Scientist: What surface does this 94-residue minibinder cover on ribosome-binding factor A from Exiguobacterium?

The target sequence: MKIRAQRVAEQMRKEITDVLLREVSDPRTKNATITSVDVTGDLQQATVYYTVLGDEEDVKAETQAGLDKAKGFIRREIGNRIRLRKTPEISFEYDSSVAYGSHIDSLIRDLNKDQ

The starting binder: SRILTAQSAFNILEAILEKAKFLRKQFEKGKIAKKEIPAVLKKLAIYKEAAAQLLAQVIKRKGKNDPLSIEAEKIYKEIMETINKLEAKLRAAQ

Backbone model:
């Protein structure tokens, strides 16, 4: 287990959430909610998972485009906030596990089968 | 292929609270134009519905008495208090 990578991932989750809320002006990013961050053990790559709250599936592509455009700025801001030798490269991936409506109902059914 | 976990649901509750607090601050600073109010009210309604569903997911996975569920319930109550008060102020400003 990489405790340092796990700690960095948690710090990045909190800081990226704040940067998106307070520092990024692109309106396409305002619908994103960060769900988790996975950081590689060598701390070079970070996958930032996000969702779009509500039933607005049609804004997914727009949100992805806004996040992708802003990721260099976000990485720079993270570098200023977290003391690391090298700031991880950032990629954004949509997290479908949180989608509301019929998909949420499916997840609930699957989890109930486990217990 | 990602599965919603109790911790992920909790993280999203925290993010919703931060978003609600940010919108409250923007309103207090006069940075929400009258023409923007309908869109902000719609967003706040989505946050409330999402928060209720996410709290239910934490409780389902951990049980009502688990420390994570107890904290999630506190965050949910703060979300609702923050949003309900802000909605009233926004409607009055329309």
């Amino acid at each position: 287990m990489k405790i340092r990578a796990q700690r960095v991932a948690e710090q990045m989750r909190k800081e990226i959430t704040d940067v998106l809320l307070r520092e990024v002006s692109d309106p396409r990013t305002k619908n994103a909610t960060i769900t988790s961050v996975d950081v590689t053990g060598d701390l070079q790559q970070a996958t930032v998972y996000y969702t779009v709250l509500g039933d607005e599936e049609d804004v997914k592509a727009e949100t992805q485009a806004g996040l992708d455009k802003a990721k260099g700025f976000i990485r720079r801001e993270i570098g200023n906030r977290i003391r690391l030798r090298k700031t991880p490269e950032i990629s954004f991936e949509y997290d479908s596990s949180v989608a509301y409506g019929s998909h949420i109902d499916s997840l609930i059914r699957d989890l109930n089968k486990d217990q | 292929s990602r599965i919603l976990t109790a911790q992920s649901a909790f993280n999203i509750l925290e993010a919703i609270l931060e978003k609600a607090k940010f919108l409250r601050k923007q309103f207090e600073k006069g940075k929400i134009a009258k023409k923007e109010i309908p869109a902000v009210l719609k967003k706040l309604a989505i946050y409330k519905e999402a928060a209720a569903q996410l709290l239910a997911q934490v409780i389902k996975r951990k049980g009502k008495n688990d420390p994570l569920s107890i904290e999630a319930e506190k965050i949910y109550k703060e979300i609702m208090e923050t949003i309900n008060k802000l909605e009233a102020k926004l409607r009055a400003a329309q």

Colleague: It covers a stretch of beta strands and the helices and loops beside them, a mix of charged, polar and hydrophobic side chains. Every structure and outcome here is a model's prediction, with no experiment behind it.

Scientist: Each round changes the best design so far, the parent, and is compared with it. Does R61E hurt binding?

Colleague: No, predicted binding is essentially unchanged. Neither arginine nor glutamate at this spot in the binder's second helix keeps a contact with the target. The parent stays.

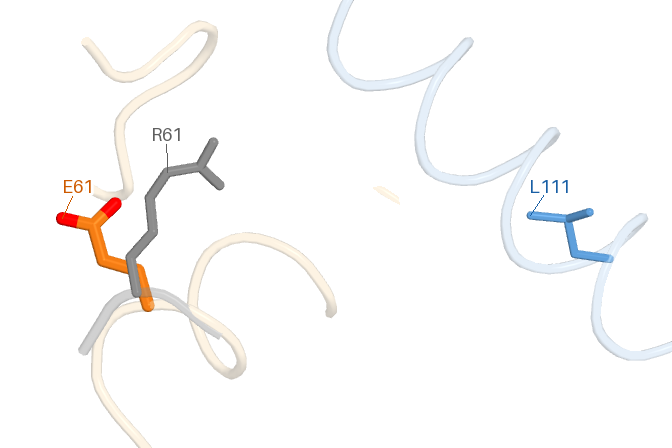
R61E with target L111, showing the old side chain in gray, the new in orange and target residues in blue. Only one of the repeated predictions is pictured each time, with dashes for its possible hydrogen bonds; the text counts only contacts that most of the models share.

Scientist: Would K19E likely compromise the binder's hold?

Colleague: Yes, the predicted hold is far weaker. In the binder's first helix, K19 hydrogen-bonds to the backbone of target A32 and rests against T33. Glutamate might be unwelcome beside backbone oxygens, but the variant cannot be placed reliably, so its contacts are unknown. Lysine stays.

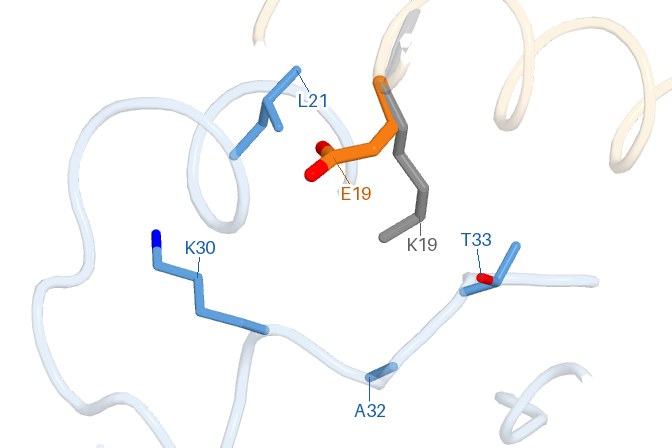
K19E laid onto the parent's pose, with target L21, K30, A32 and T33.

Scientist: How would you classify L4F: affinity-enhancing, affinity-reducing or neutral?

Colleague: Strongly affinity-enhancing, by prediction. Leucine in this binder loop touches target S97, while phenylalanine also reaches V98 and G101. Glycine has no side chain, which probably leaves room for a broad ring against the target helix. This becomes the parent.

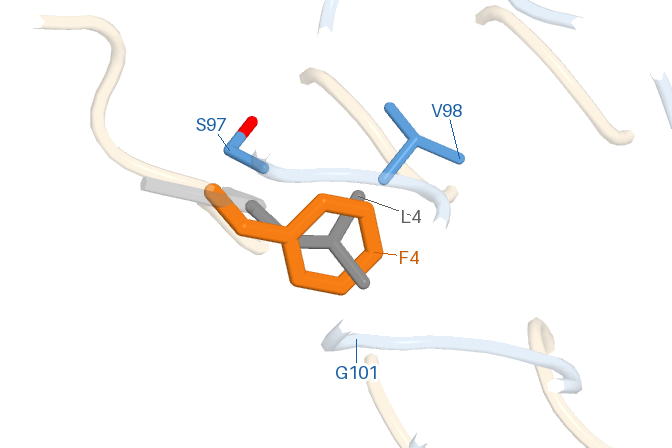
L4F with target S97, V98 and G101.

Scientist: Does K43G hurt binding?

Colleague: Yes, it hurts predicted binding and is dropped. K43, in the binder's second helix, only grazes target N31, and glycine makes no lasting contact. That small loss explains little, though glycine may also loosen the helix.

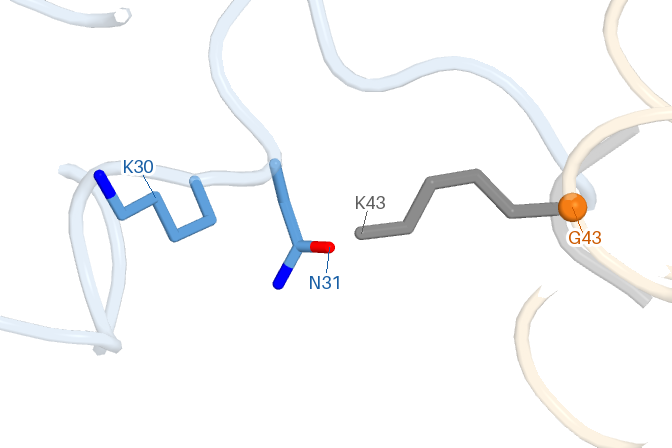
K43G with target K30 and N31.

Scientist: Would F4V compromise the hold?

Colleague: Yes, severely in the prediction. Valine still meets target S97 and V98 but misses G101. A small branched side chain apparently cannot replace the ring's broad surface, so F4 stays.

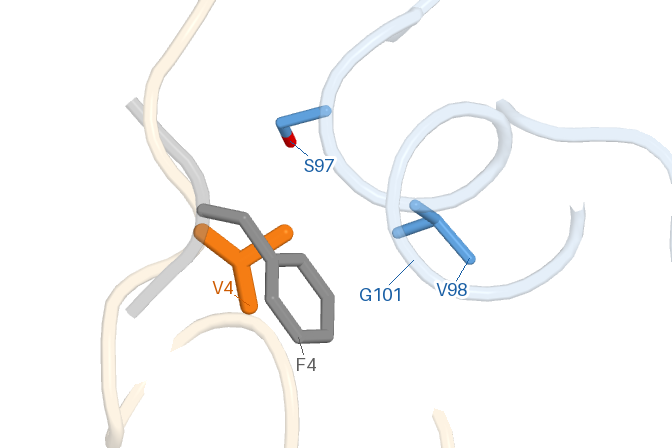
F4V with target S97, V98 and G101.

Scientist: How does K43L classify?

Colleague: As sharply reducing predicted affinity, so lysine stays. Leucine holds no target contact, although binder Q53 now meets target L107. Since leucine suits helices, loosening cannot explain both substitutions here, and the contacts leave lysine's advantage unexplained.

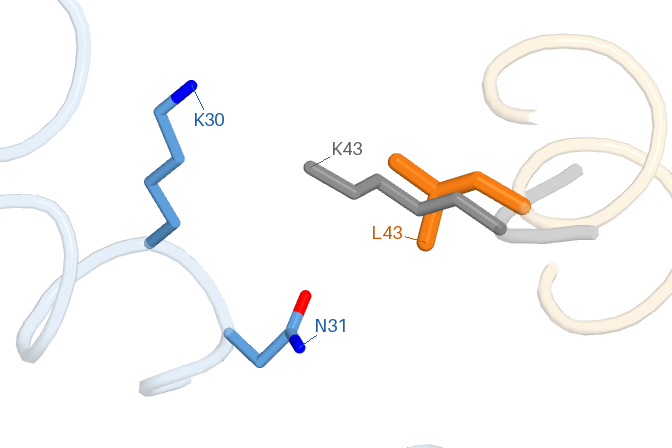
K43L with target K30 and N31.

Scientist: Do E14Q and K43R together hurt binding?

Colleague: Yes, computed binding is far worse, and neither is kept. In the binder's first helix, E14's salt bridge with target R13 gives way to a hydrogen bond from neutral glutamine. Arginine at binder position 43 brushes target K30 instead of N31. Losing the charge pair is a plausible cause, but either change could be responsible.

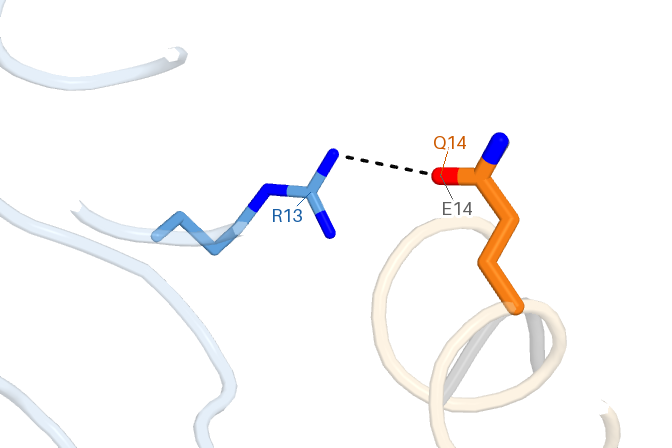
E14Q with target R13.

Scientist: Would R2V with Q53H compromise the hold?

Colleague: Yes, the modelled hold weakens greatly, so the parent stays. R2, in the binder's opening loop, forms salt bridges with target D38 and D95, hydrogen-bonds to S36 and lies against Y49. Valine keeps only Y49. In the binder's second helix, histidine loses Q53's faint contacts with target S102 and H103. I suspect the abandoned acidic patch matters more, though the changes aren't separated.

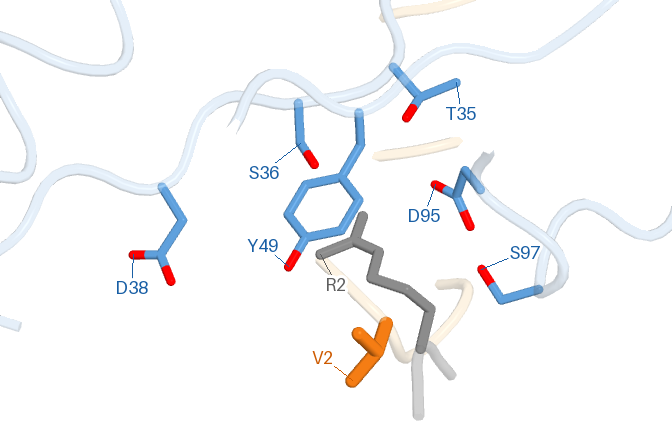
R2V with target S36, D38, Y49 and D95.

Scientist: Is F4S with E49W enhancing, reducing or neutral?

Colleague: Strongly reducing for predicted affinity, and both are dropped. Serine loses the ring's contacts, while position 49 in the binder's second helix has no stable partner either way. The binder shifts: its I3 meets target S36, its Q53 meets target Y100, and its R2 loses the hydrogen bond to S36. Perhaps the ring anchors the pose, but tryptophan may contribute to the loss.

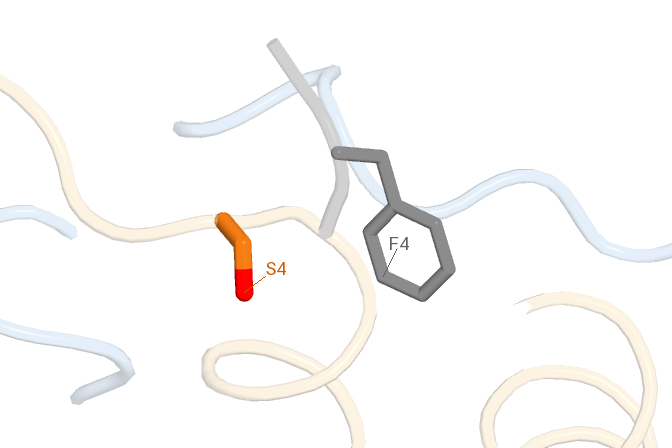
F4S, with the parent laid onto the new pose and no target residue near enough to draw.

Scientist: Does K25E hurt binding?

Colleague: No, it is predicted to help. K25, in the binder's first helix, puts a positive charge near target R22. Glutamate forms a salt bridge there, presumably turning repulsion into attraction. This is the new parent.

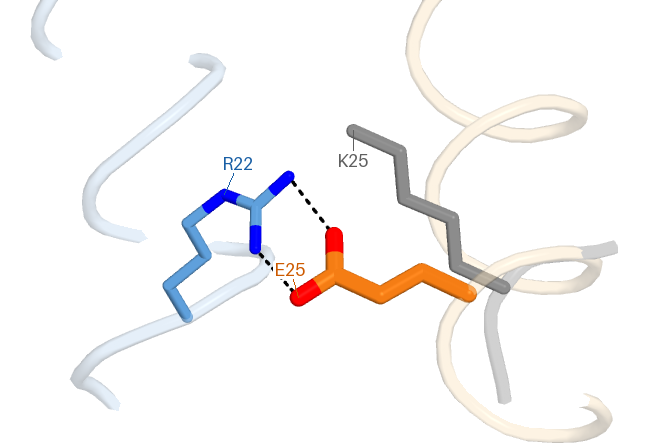
K25E with target R22.

Scientist: Would S8I with E18A compromise the hold?

Colleague: Unlikely; the hold is expected to tighten, and both carry forward. Both sit in the binder's first helix. Where serine has no stable contact, isoleucine lightly touches target T35, D95, S97 and V98. Alanine skims target T17 and L21, as glutamate does. Added hydrophobic surface could help, as could removing a charge beside leucine, but neither earns the credit alone.

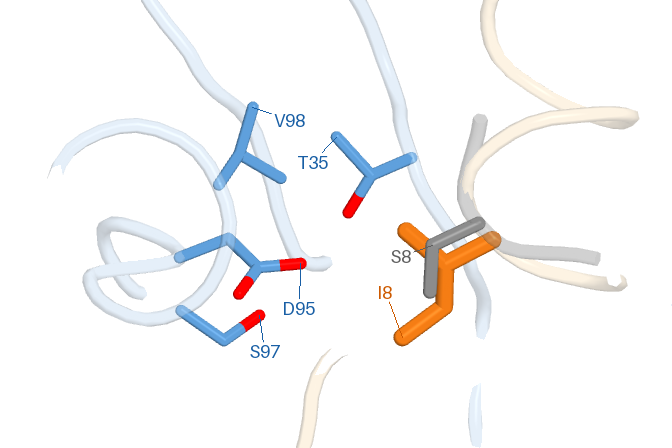
S8I with target T35, D95, S97 and V98.

Scientist: How would you class I8A with E25A?

Colleague: Affinity-reducing in the prediction, so the parent stays. The alanines give up binder I8's light contacts and the salt bridge to target R22, and binder E14 ends up near the like-charged target E10. Any of these could contribute.

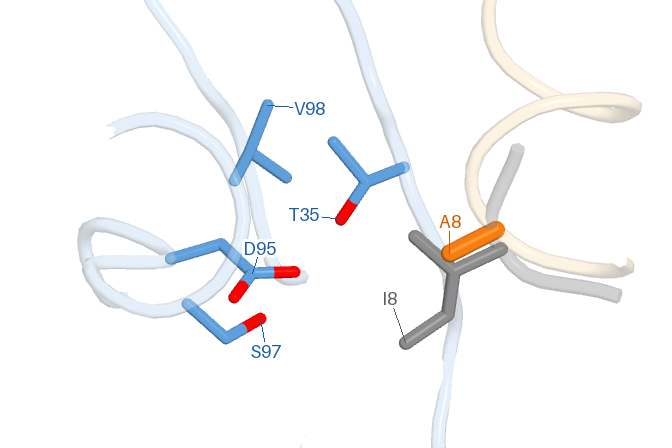
I8A with target T35, D95, S97 and V98.

Scientist: Does A33S hurt binding?

Colleague: No, modelled binding is about the same. This binder loop position has no steady target partner with either residue, and alanine stays.

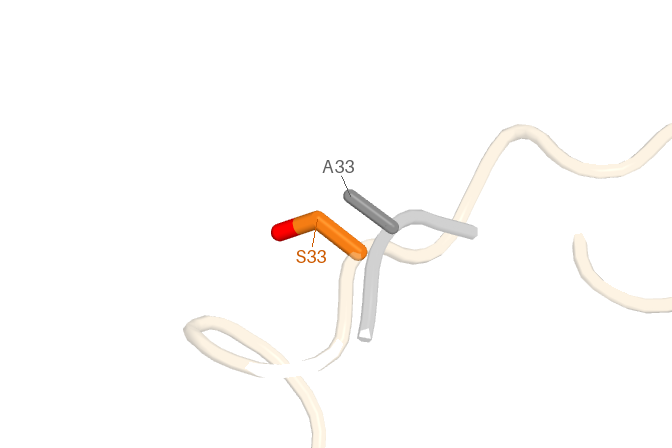
A33S, with no target residue near enough to draw.

Scientist: Would R2K with Q57N compromise the hold?

Colleague: Unlikely; the predicted hold stays about level, and the parent is retained. Lysine keeps the contacts with target S36, D38 and Y49 but loses D95. In the binder's second helix, the shorter asparagine loses Q57's hydrogen bond to target D105. Both lost links seem dispensable, at least while binder position 2 remains positive.

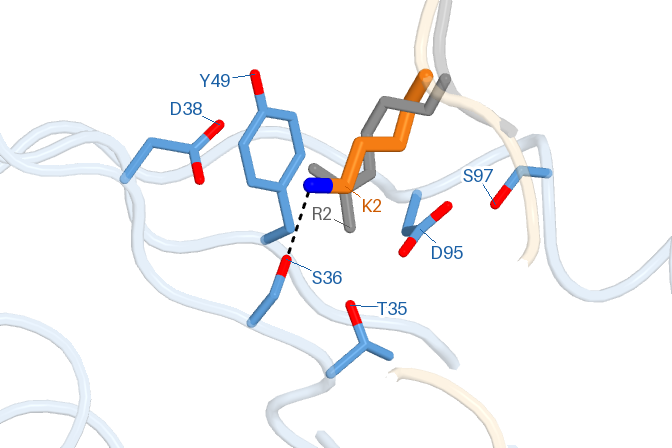
R2K with target S36, D38, Y49 and D95.

Scientist: Which class does Q53Y fall into?

Colleague: Neutral for predicted affinity, so it isn't kept. Binder Q53 has no lasting contact in this parent, while tyrosine lies against target I104 and L107. The contacts don't explain why that extra packing brings no gain.

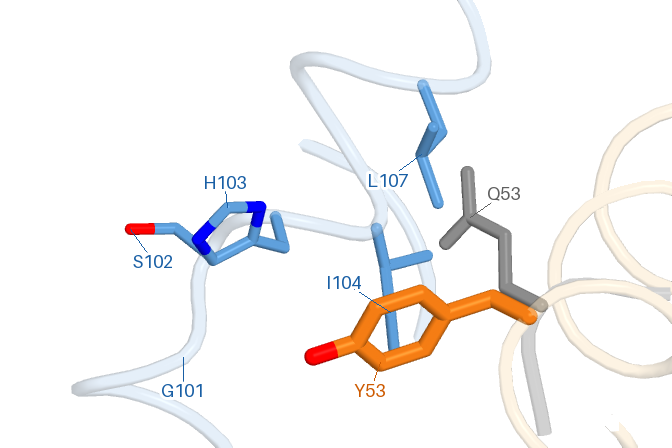
Q53Y with target H103, I104 and L107.

Scientist: Does K19G hurt binding?

Colleague: No, computed binding is essentially unchanged, and the parent stays. Here binder K19 rests on target L21 and T33 and hydrogen-bonds to the A32 backbone. Glycine merely grazes L21, but binder K43 gains a hydrogen bond to the backbone of target K30, which may compensate. So K19E's penalty probably owes more to introducing glutamate than to losing lysine.

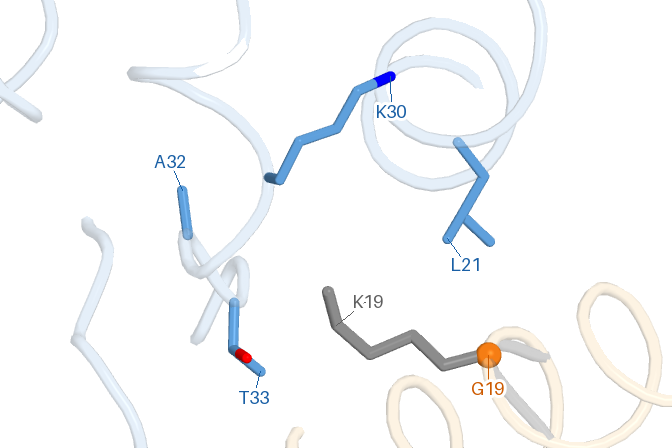
K19G with target L21, K30, A32 and T33.

Scientist: Which design ranks best overall?

Colleague: The one carrying L4F, S8I, E18A and K25E. It is predicted to bind far better than the start, with a confidently modelled interface.

Its sequence: SRIFTAQIAFNILEAILAKAKFLREQFEKGKIAKKEIPAVLKKLAIYKEAAAQLLAQVIKRKGKNDPLSIEAEKIYKEIMETINKLEAKLRAAQ

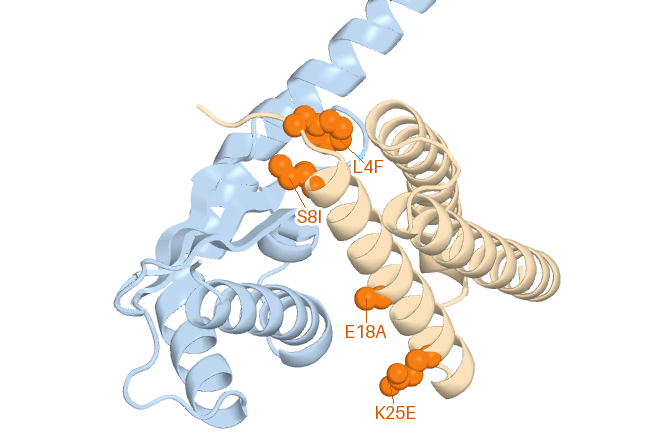
The whole final complex, with the target pale blue, the binder pale orange and side chains that differ from the start as orange spheres.

Scientist: What does this target want from a binder?

Colleague: The predictions favor phenylalanine at binder position 4, against target S97 and V98, and glutamate at 25, facing target R22. Single changes support both. Paired changes suggest a positive side chain at binder position 2 for the acidic patch around target D38, a negative one at 14 for target R13, and isoleucine at 8 together with alanine at 18.

The modelled interface also rests on positions that are never varied. Binder N11 meets target R13 and the T35 backbone, binder I12 covers target T35 and V98, binder F22 lies on target L21 and R22, and binder I16, I46 and Y47 gather around target L53.

On the binder, the predictions argue against small side chains at 4, a positive charge at 25, glutamate at 19, and glycine or leucine in place of lysine at 43.